Antibody substitutions at an arginine-rich site on holo-[acyl-carrier-protein] synthase

A phenylalanine lay at the heart of this site on Salmonella enteritidis PT4 holo-[acyl-carrier-protein] synthase, in a hydrophobic patch between helices bordered by arginines and a loop. The binder was an antibody Fv. All structures and binding effects described here were computed, and none was measured.

Target sequence: MAILGLGTDIVEIARIEAVISRSGERLARRVLSDNEWAIWETHQQPVRFLAKRFAVKEAAAKAFGTGIRNGLAFNQFEVFNDELGKPRLRLWGEALTLAEKLGVAHMHVTLADERHYACATVILES

Starting design: VH: QVQLVQSGAEVKKPGASVKVSCKAFGYNFLQYDIHWVRQAPGQGLEWVGWIDPLDGETNYAQKFQGRVTMTRDTSISTAYMELSRLRSDDTAVYYCARPDSLFLPIAIWGQGTMVTVSS VL: DIQMTQSPSSVSASVGDRVTIACRASESISSSLNWYQQRPGKAPQLLIYAASKLQSGVPSRFSGSGSGTDFTLTINSLQPEDFATYYCQQDYTLTWTFGGGTKLEIK

Predicted starting complex, target first:
């Protein structure tokens, strides 16, 4: 019925690549949910996969108005595609608790990328 | 509201050890590395190392390898840096700090802890 | 093990001047270079990351450039609040290093 929040984020893919090349799985573990991790391990473009997921999760945190604060963690936000291929967001743990407390009924996700950047927008709706 | 609060000043004799604490507030302690940076009086910044609070993995600057130990207690969101076999040239302000986000550099600093090593 | 060399070690300038500070890496660090400002008695503050990207809240008179081994920080139209020590820092490797610092004195 009403928009509860809106967030957008832009991620430079080369920066993600630089950090991951030295830190490997450690930082991916912090970003990805268990389901996303299973996909990431065999993904043909792991850096771009991670960058896109990260952009959505930063955008979601901004839409909540909190950033990644308090008990929130990036791996509590899970990005998946529905049967039409549309990106969707599923929440776990403290992120789910926060969404329920705020009365979030619907979450809308859009994602775009090009050679150098990934961009995501998240809308939270009652 | 995100902040890092460090333990108070320490005075030590050469050969002793010091353990500085850094308590995290306002964010999920497991989400970001904690870095330690020191600065001797009138001198520049010197990176000491980092700890991953999730599993305790560490990475130390070569200069401190063998003398520094970083640990954490996740139940109280606190990181620790212990420096052993202290020398007078270890006299410095020791800062803890964390990145602004996972893929960005250090931007959030503790207030610093003065450690004085004197005979 | 990447050594970061700053020059000059100090500089004296007037309000309104343009100041340029140099930082050289002992080997290529691509664009993985950050600039910090430290005022007396305070913790350092991030100014620029990834060689040229301005941290949120930093005035546009600050800019950074360079890649590979040679980097510069430029302050246009120097203000009284800009007197401080400036440090470059590489985060290209897992073992971070800082430059020796450049003290900016404003007359």
């Amino acid at each position: 019925m009403a928009i509860l929040g809106l967030g957008t984020d832009i991620v430079e893919i080369a920066r993600i690549e630089a950090v991951i090349s030295r830190s490997g799985e450690r930082l991916a573990r912090r970003v990805l949910s268990d389901n996303e991790w299973a996909i990431w391990e065999t993904h043909q473009q792991p850096v771009r996969f991670l960058a896109k997921r990260f952009a959505v999760k930063e955008a979601a945190a901004k839409a909540f108005g909190t950033g990644i604060r308090n008990g929130l963690a990036f791996n509590q936000f899970e990005v998946f595609n529905d049967e039409l291929g549309k990106p969707r967001l599923r929440l776990w743990g403290e992120a789910l608790t926060l969404a329920e407390k705020l009365g979030v009924a619907h979450m809308h996700v859009t994602l775009a990328d090009e050679r150098h950047y990934a961009c995501a927008t998240v809308i939270l709706e009652s | 509201q995100v902040q890092l609060v460090q333990s108070g000043a320490e005075v030590k004799k050469p050969g002793a050890s010091v353990k500085v604490s850094c308590k995290a507030f306002g964010y999920n302690f497991l989400q970001y590395d904690i870095h330690w940076v020191r600065q001797a009086p009138g001198q520049g910044l010197e990176w000491v190392g980092w700890i991953d609070p999730l599993d305790g993995e560490t990475n130390y600057a070569q200069k401190f390898q063998g003398r520094v130990t970083m640990t954490r207690d996740t139940s109280i969101s606190t990181a620790y840096m212990e420096l052993s076999r202290l020398r007078s040239d270890d006299t410095a302000v020791y800062y803890c700090a964390r990145p602004d986000s996972l893929f960005l550099p250090i931007a959030i600093w503790g207030q610093g802890t003065m450690v004085t090593v004197s005979s | 093990d990447i050594q970061m060399t700053q020059s000059p070690s100090s500089v004296s300038a007037s309000v309104g001047d343009r100041v340029t500070i140099a930082c050289r890496a002992s080997e290529s660090i691509s664009s993985s270079l950050n600039w910090y400002q430290q005022r007396p008695g305070k913790a350092p503050q991030l100014l620029i990351y990834a060689a040229s990207k301005l941290q949120s809240g930093v005035p546009s008179r600050f800019s950074g450039s360079g890649s590979g081994t040679d980097f510069t920080l430029t302050i246009n139209s120097l203000q009284p609040e800009d007197f401080a020590t400036y440090y470059c820092q590489q985060d290209y490797t897992l073992t971070w290093t800082f430059g020796g610092g450049t003290k900016l004195e404003i007359k």

Antibody residues carry H: (heavy) or L: (light), and target residues have no prefix. Numbering is sequential along each chain.

At the start, H:Leu102 and H:Phe103 of CDR-H3 covered the patch around Phe54. H:Asp33 and H:Asp52 paired with Arg26 and Arg30, L:Asp91 with Arg15, and L:Lys53 with Glu12, while the CDR-H1 backbone hydrogen-bonded to the loop at Asn70.

Trial 1. With H:Gln31Met + H:Pro53Ala + H:Phe103Asp, predicted affinity fell far below that of the starting design. The H:Phe103 ring had touched Ile16, Val19, Ile20, Leu27, Val31 and Phe54. Aspartate kept only Phe54 of these and brought a negative charge near Glu58. That plausibly hurt in this setting, although the substitution was not tested alone.

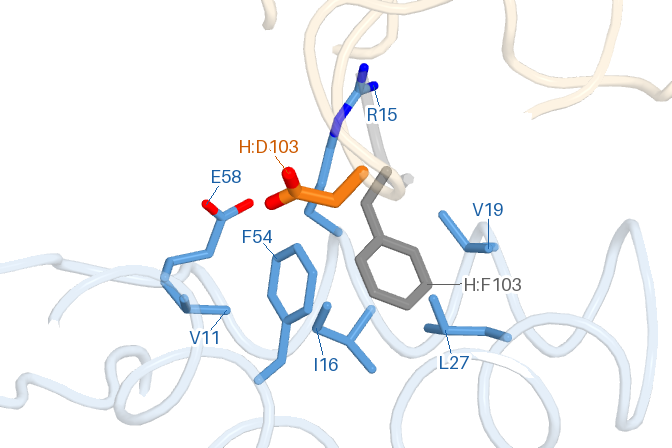
H:Phe103Asp, with the old side chain gray, the new one orange, and target residues including Ile16, Phe54 and Glu58 blue. Dashes in these pictures mark polar contacts in a single prediction; the text goes by what most predictions agree on, which may be fewer bonds.

Trial 2. Relative to the current lead, still the starting design, H:Gln31Met + L:Thr93Ser + L:Leu94Gly made the modelled interaction neither stronger nor weaker. Methionine exchanged a hydrogen bond to the Phe74 backbone for packing against that residue. Glycine gave up most of the leucine's contact with Arg22, which position L:93 only grazed before and after.

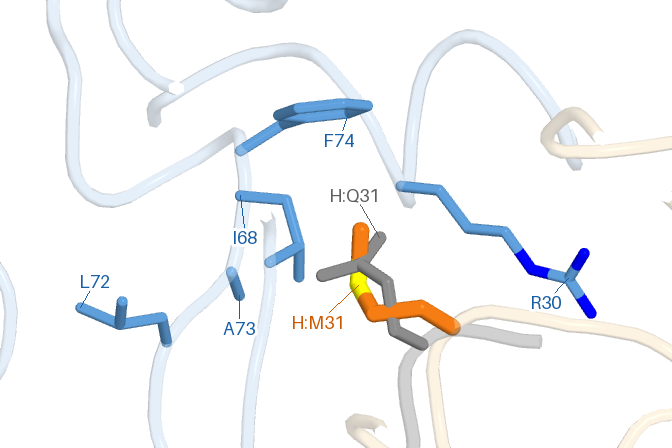
H:Gln31Met beside Arg30, Ala73 and Phe74.

Trial 3. For H:Tyr27His + H:Asp52Glu + H:Phe103Tyr, the prediction flagged a large loss of affinity. The complex could not be modelled reliably, so the new contacts were unknown. A hydroxyl in the hydrophobic patch, or a longer acid against Arg26 and Arg30, might have spoiled the fit.

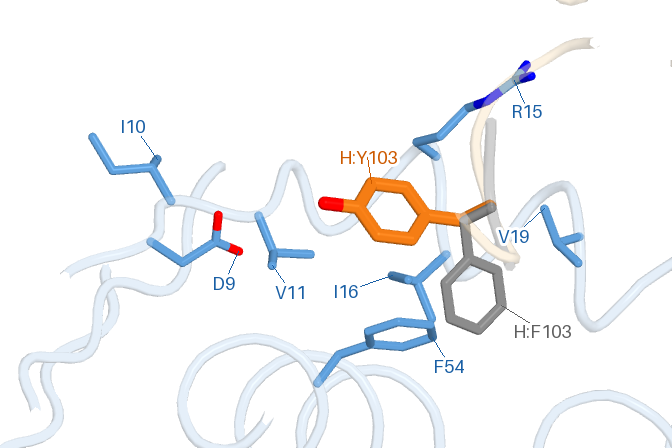
H:Phe103Tyr with Arg15, Ile16, Val19 and Phe54.

Trial 4. On making H:Asn28Thr + H:Gln31Glu + L:Lys53His, computed binding deteriorated slightly versus the current lead. Position H:28 shifted its contacts from Asn70 and Gly71 to Ile68, Arg69 and Leu72, and H:Glu31 lost the bond to the Phe74 backbone. Histidine reduced the Glu12 salt bridge to a hydrogen bond. Any of these could have carried the small cost.

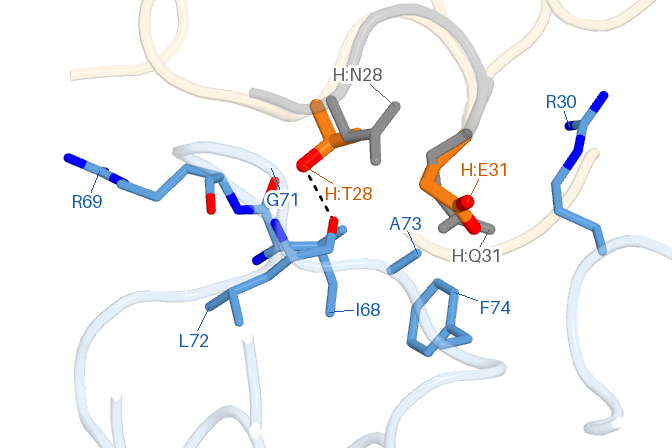
H:Asn28Thr + H:Gln31Glu with Ile68, Arg69, Leu72 and Phe74.

Trial 5. The affinity of the H:Gln31Met + H:Pro53Ala + L:Trp96Glu variant was estimated to be close to that of the current lead. Methionine lay against Arg30, Ala73 and Phe74, while the other positions made little or no contact. Both heavy-chain substitutions had appeared in trial 1, which pointed to H:Phe103Asp as the likely trouble there.

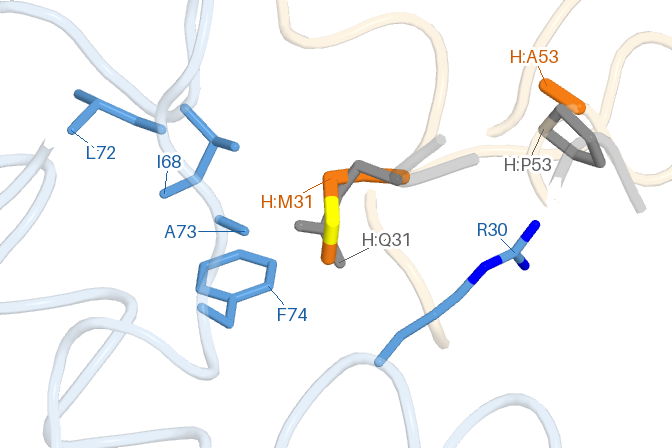
H:Gln31Met + H:Pro53Ala with Arg30, Ala73 and Phe74.

Trial 6. H:Leu54Glu + H:Asp55Asn + L:Asp91Glu, compared with the current lead, was predicted to enhance affinity, and all three were carried forward. L:Glu91 kept the salt bridge to Arg15 and added both packing and a salt bridge with Arg22, presumably through the reach of its extra methylene. Neither heavy-chain position held a steady contact, so L:Glu91 was the likeliest contributor, though it was not isolated.

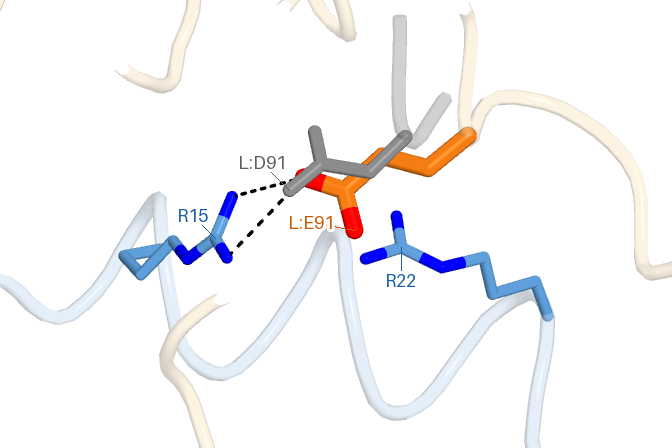
L:Asp91Glu with Arg15 and Arg22.

Trial 7. With H:Gln31Met + L:Leu94Asp + L:Trp96Phe, predicted affinity slipped slightly below that of the new lead. L:Asp94 formed a salt bridge with Arg22, and L:Phe96 settled against the same arginine. However, backbone hydrogen bonds from CDR-H1 to Asn70 and from H:Phe103 to Arg15 disappeared, perhaps outweighing those gains.

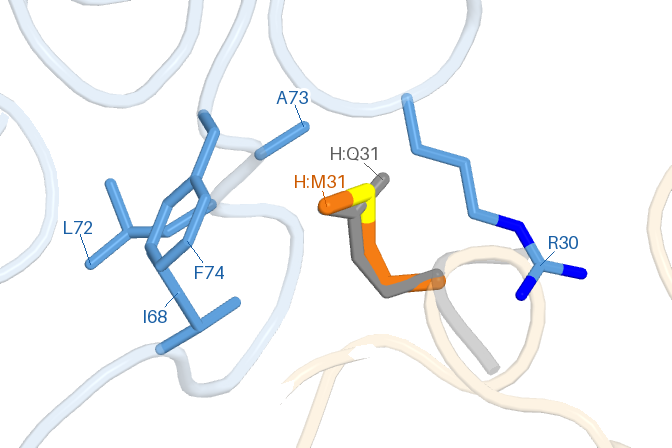
H:Gln31Met with Arg30, Ile68, Ala73 and Phe74.

Trial 8. Relative to the current lead, H:Gln31Met + L:Ser52Asn + L:Trp96Phe made the modelled interaction weaker. Methionine again rested on Ala73 and Phe74, and neither light-chain position engaged the target steadily. The cost may have arisen elsewhere, since the backbone pairing with Asn70 was lost and H:Leu102 left Arg30.

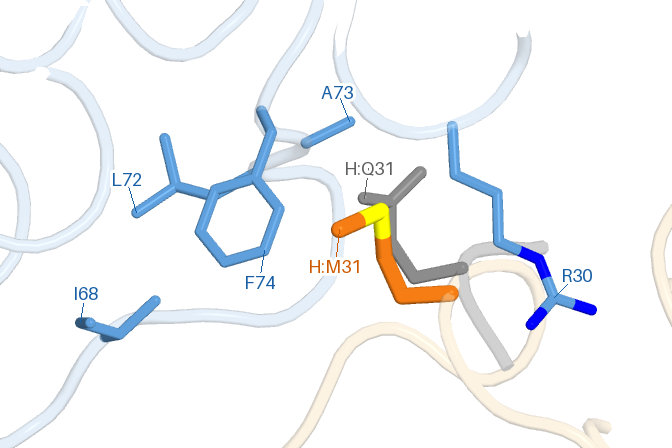
H:Gln31Met near Leu72, Ala73 and Phe74.

Trial 9. For the reversion H:Asn55Asp, the prediction signalled essentially no change in affinity, and the lead kept asparagine. Neither residue made a lasting target contact. The gain in trial 6 therefore probably came from one or both of the other substitutions.

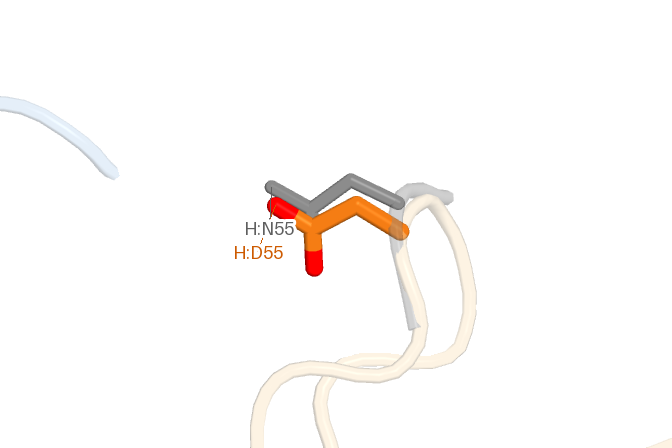
H:Asn55Asp, with no target residue near enough to be drawn.

Trial 10. On making H:Gln31Met + H:Leu104Lys + L:Trp96Phe, computed binding improved slightly, and this variant became the current lead. Methionine made its usual exchange of a hydrogen bond for packing at Phe74, while H:Lys104 only brushed Arg15 and L:Phe96 only brushed Arg22. Unlike in trials 7 and 8, the backbone pairing with Asn70 survived, but the contacts did not single out a cause.

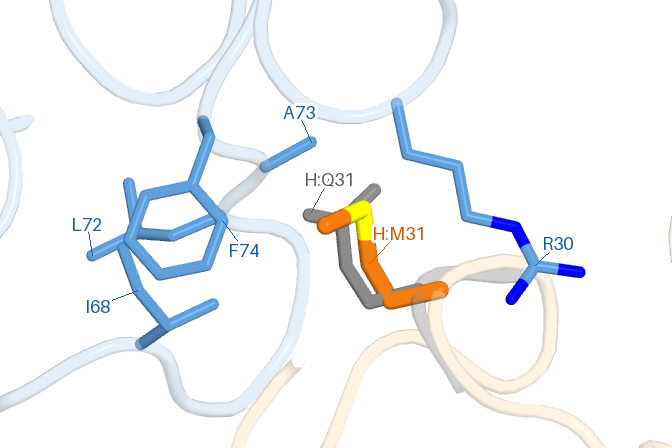
H:Gln31Met alongside Arg30, Ala73 and Phe74.

Trial 11. The affinity of the L:Leu94Gln variant was estimated to be about that of the current lead, and it was not kept. Glutamine still lay against Arg22 and added a hydrogen bond to its backbone. Loss of the backbone pairing with Asn70 may have offset that.

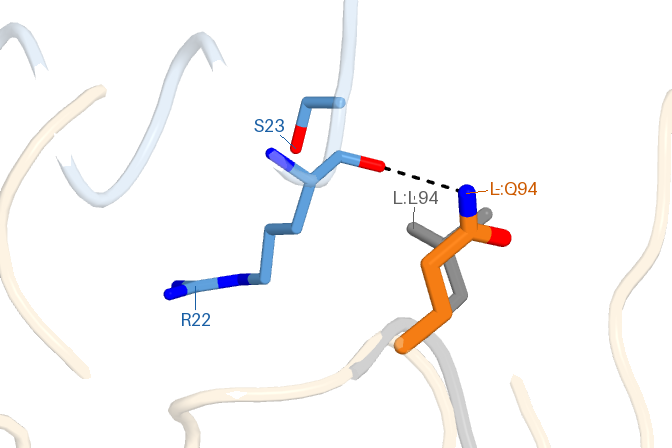
L:Leu94Gln with Arg22 and Ser23.

Trial 12. H:Trp50Gln + H:Ser101Phe + L:Phe96Leu, compared with the current lead, was predicted to reduce affinity greatly. No dependable binding pose emerged, so any explanation was conjecture. The variant removed the indole that had supported Arg26 and put a bulky ring where a small serine had sat near Phe54 and Glu58.

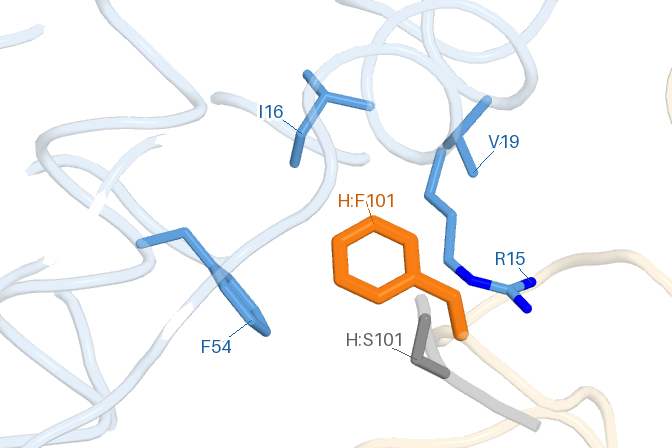
H:Ser101Phe, with the old binder laid onto the new pose, near Arg15, Ile16, Val19 and Phe54.

Trial 13. With H:Leu30Glu + H:Phe103Asp + L:Glu91Asp, predicted affinity was roughly retained, and the lead stayed unchanged. H:Asp103 shed the packing on Ile16, Val19, Ile20 and Val31, L:Asp91 lost the salt bridges to Arg15 and Arg22, and H:Glu30 scarcely reached Arg30. Although H:Asp52 gained a salt bridge to Arg29, the contacts did not explain this tolerance. The apparent penalty for H:Asp103 in trial 1 may therefore have depended on context.

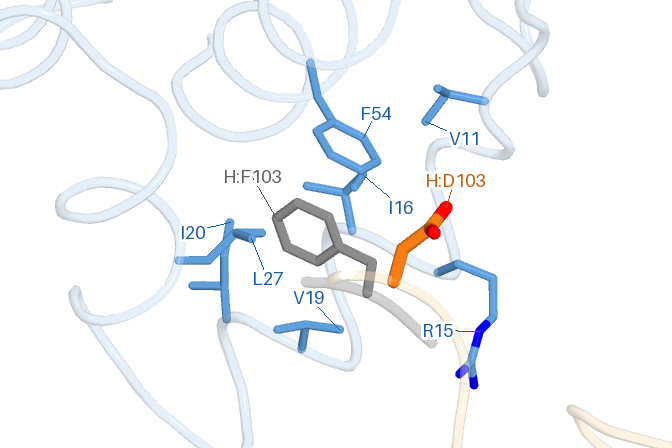
H:Phe103Asp among Ile16, Val19, Ile20 and Phe54.

Trial 14. Relative to the current lead, L:Leu94Asp made the modelled interaction slightly stronger, and it was carried forward. Nonpolar contact with Arg22 became a salt bridge, as in trial 7, but here the substitution stood alone. Since neutral glutamine had made no difference, the negative charge was probably what helped.

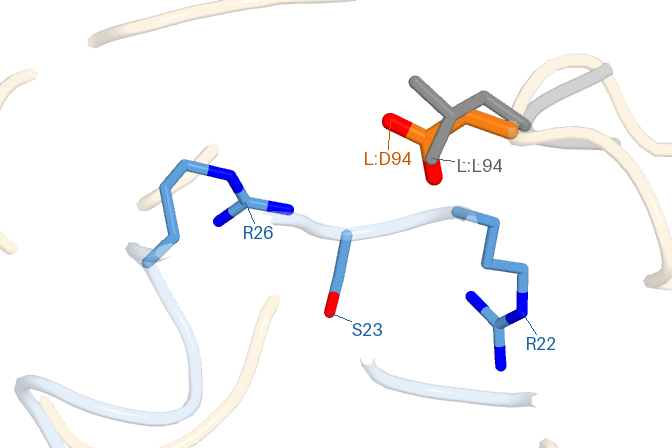
L:Leu94Asp with Arg22, Ser23 and Arg26.

Trial 15. For L:Ser52Asn, the prediction indicated little effect on affinity, and the lead kept serine. Neither side chain engaged the target consistently, and this substitution alone seemed unlikely to account for the loss in trial 8.

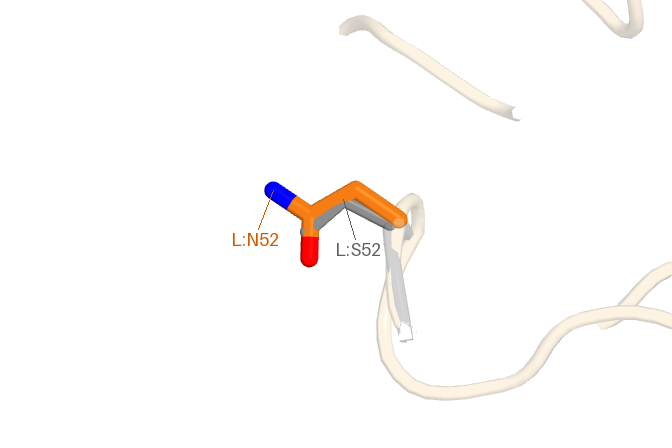
L:Ser52Asn, with no target residue close enough to appear.

Trial 16. On making L:Thr93Ser, computed binding held steady versus the current lead, which kept threonine. Both residues only skimmed Arg22, so the methyl group apparently mattered little.

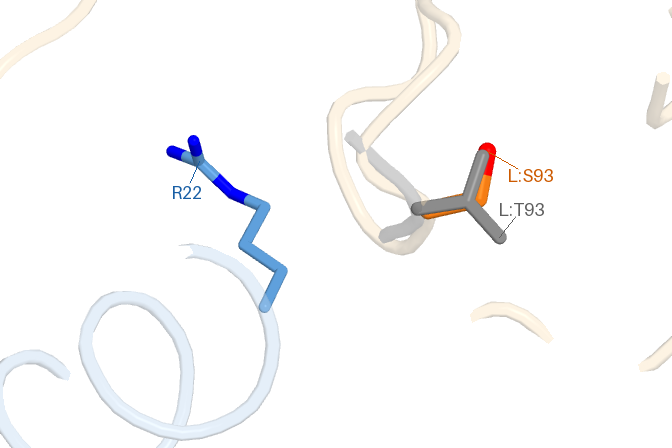
L:Thr93Ser beside Arg22.

Trial 17. The affinity of the H:Asp33Phe variant was estimated to be lower than that of the current lead. The ring leaned on Arg26 but could not replace the salt bridges to Arg26 and Arg30, and both H:Trp50 and H:Asp52 lost their hold on Arg26. A new salt bridge from H:Glu54 to Arg30 apparently did not compensate.

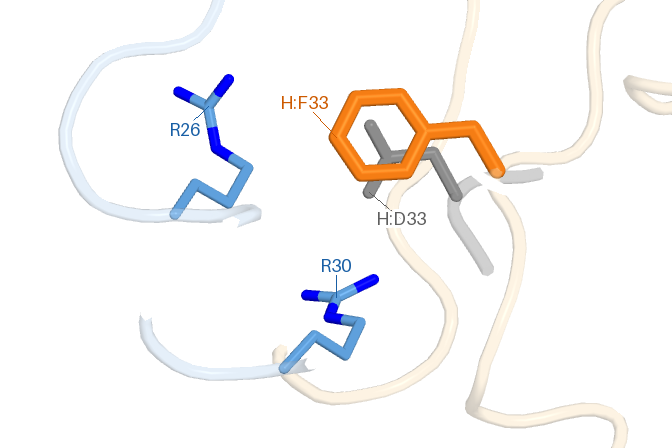
H:Asp33Phe with Arg26 and Arg30.

Trial 18. H:Asp100Glu + H:Lys104Leu + L:Tyr92His, compared with the current lead, was predicted to preserve affinity, and was not adopted. Position H:100 still had no steady contact, while H:104 and L:92 stayed at the fringes of Arg15 and Arg22, respectively. The lysine introduced in trial 10 thus seemed dispensable, at least in this combination.

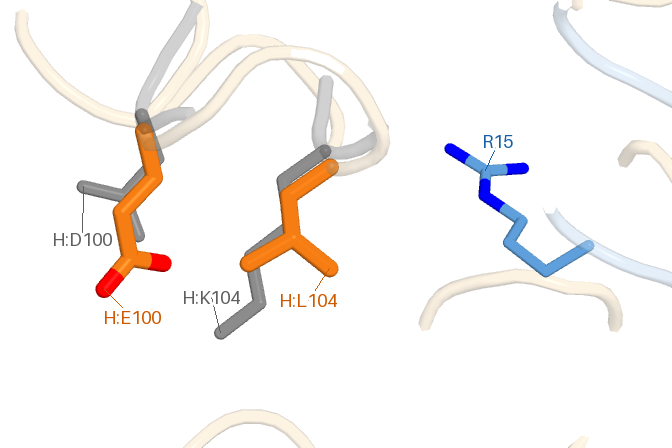
H:Lys104Leu + H:Asp100Glu with Arg15.

The best design overall came from trial 14 and was predicted to bind far better than the start. It carried H:Gln31Met + H:Leu54Glu + H:Asp55Asn + H:Leu104Lys + L:Asp91Glu + L:Leu94Asp + L:Trp96Phe.

Final design: VH: QVQLVQSGAEVKKPGASVKVSCKAFGYNFLMYDIHWVRQAPGQGLEWVGWIDPENGETNYAQKFQGRVTMTRDTSISTAYMELSRLRSDDTAVYYCARPDSLFKPIAIWGQGTMVTVSS VL: DIQMTQSPSSVSASVGDRVTIACRASESISSSLNWYQQRPGKAPQLLIYAASKLQSGVPSRFSGSGSGTDFTLTINSLQPEDFATYYCQQEYTDTFTFGGGTKLEIK

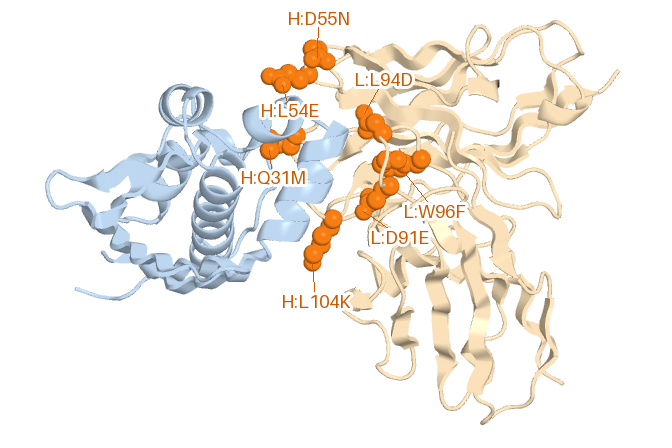
The final complex, with the target pale blue, the binder pale orange and the side chains that differ from the start as orange spheres.

The predictions favored a hydrophobic center surrounded by acids that met the target's arginines. H:Leu102 and H:Phe103 covered the Phe54 patch, and either methionine or glutamine served at H:31. H:Asp33 and H:Asp52 held Arg26 and Arg30, with H:Trp50 against Arg26. On the light chain, the preferred designs had glutamate at L:91 spanning Arg15 and Arg22, aspartate at L:94 for Arg22, and lysine at L:53 opposite Glu12.

The clearest thing to avoid was replacing the H:33 acid with a hydrophobic ring. Combinations that put tyrosine at H:103 while lengthening H:Asp52, or enlarged H:Ser101 while removing H:Trp50, fared much worse in the predictions. Aspartate at H:103 was tolerated in one setting but accompanied a large predicted loss in another, leaving phenylalanine the safer choice.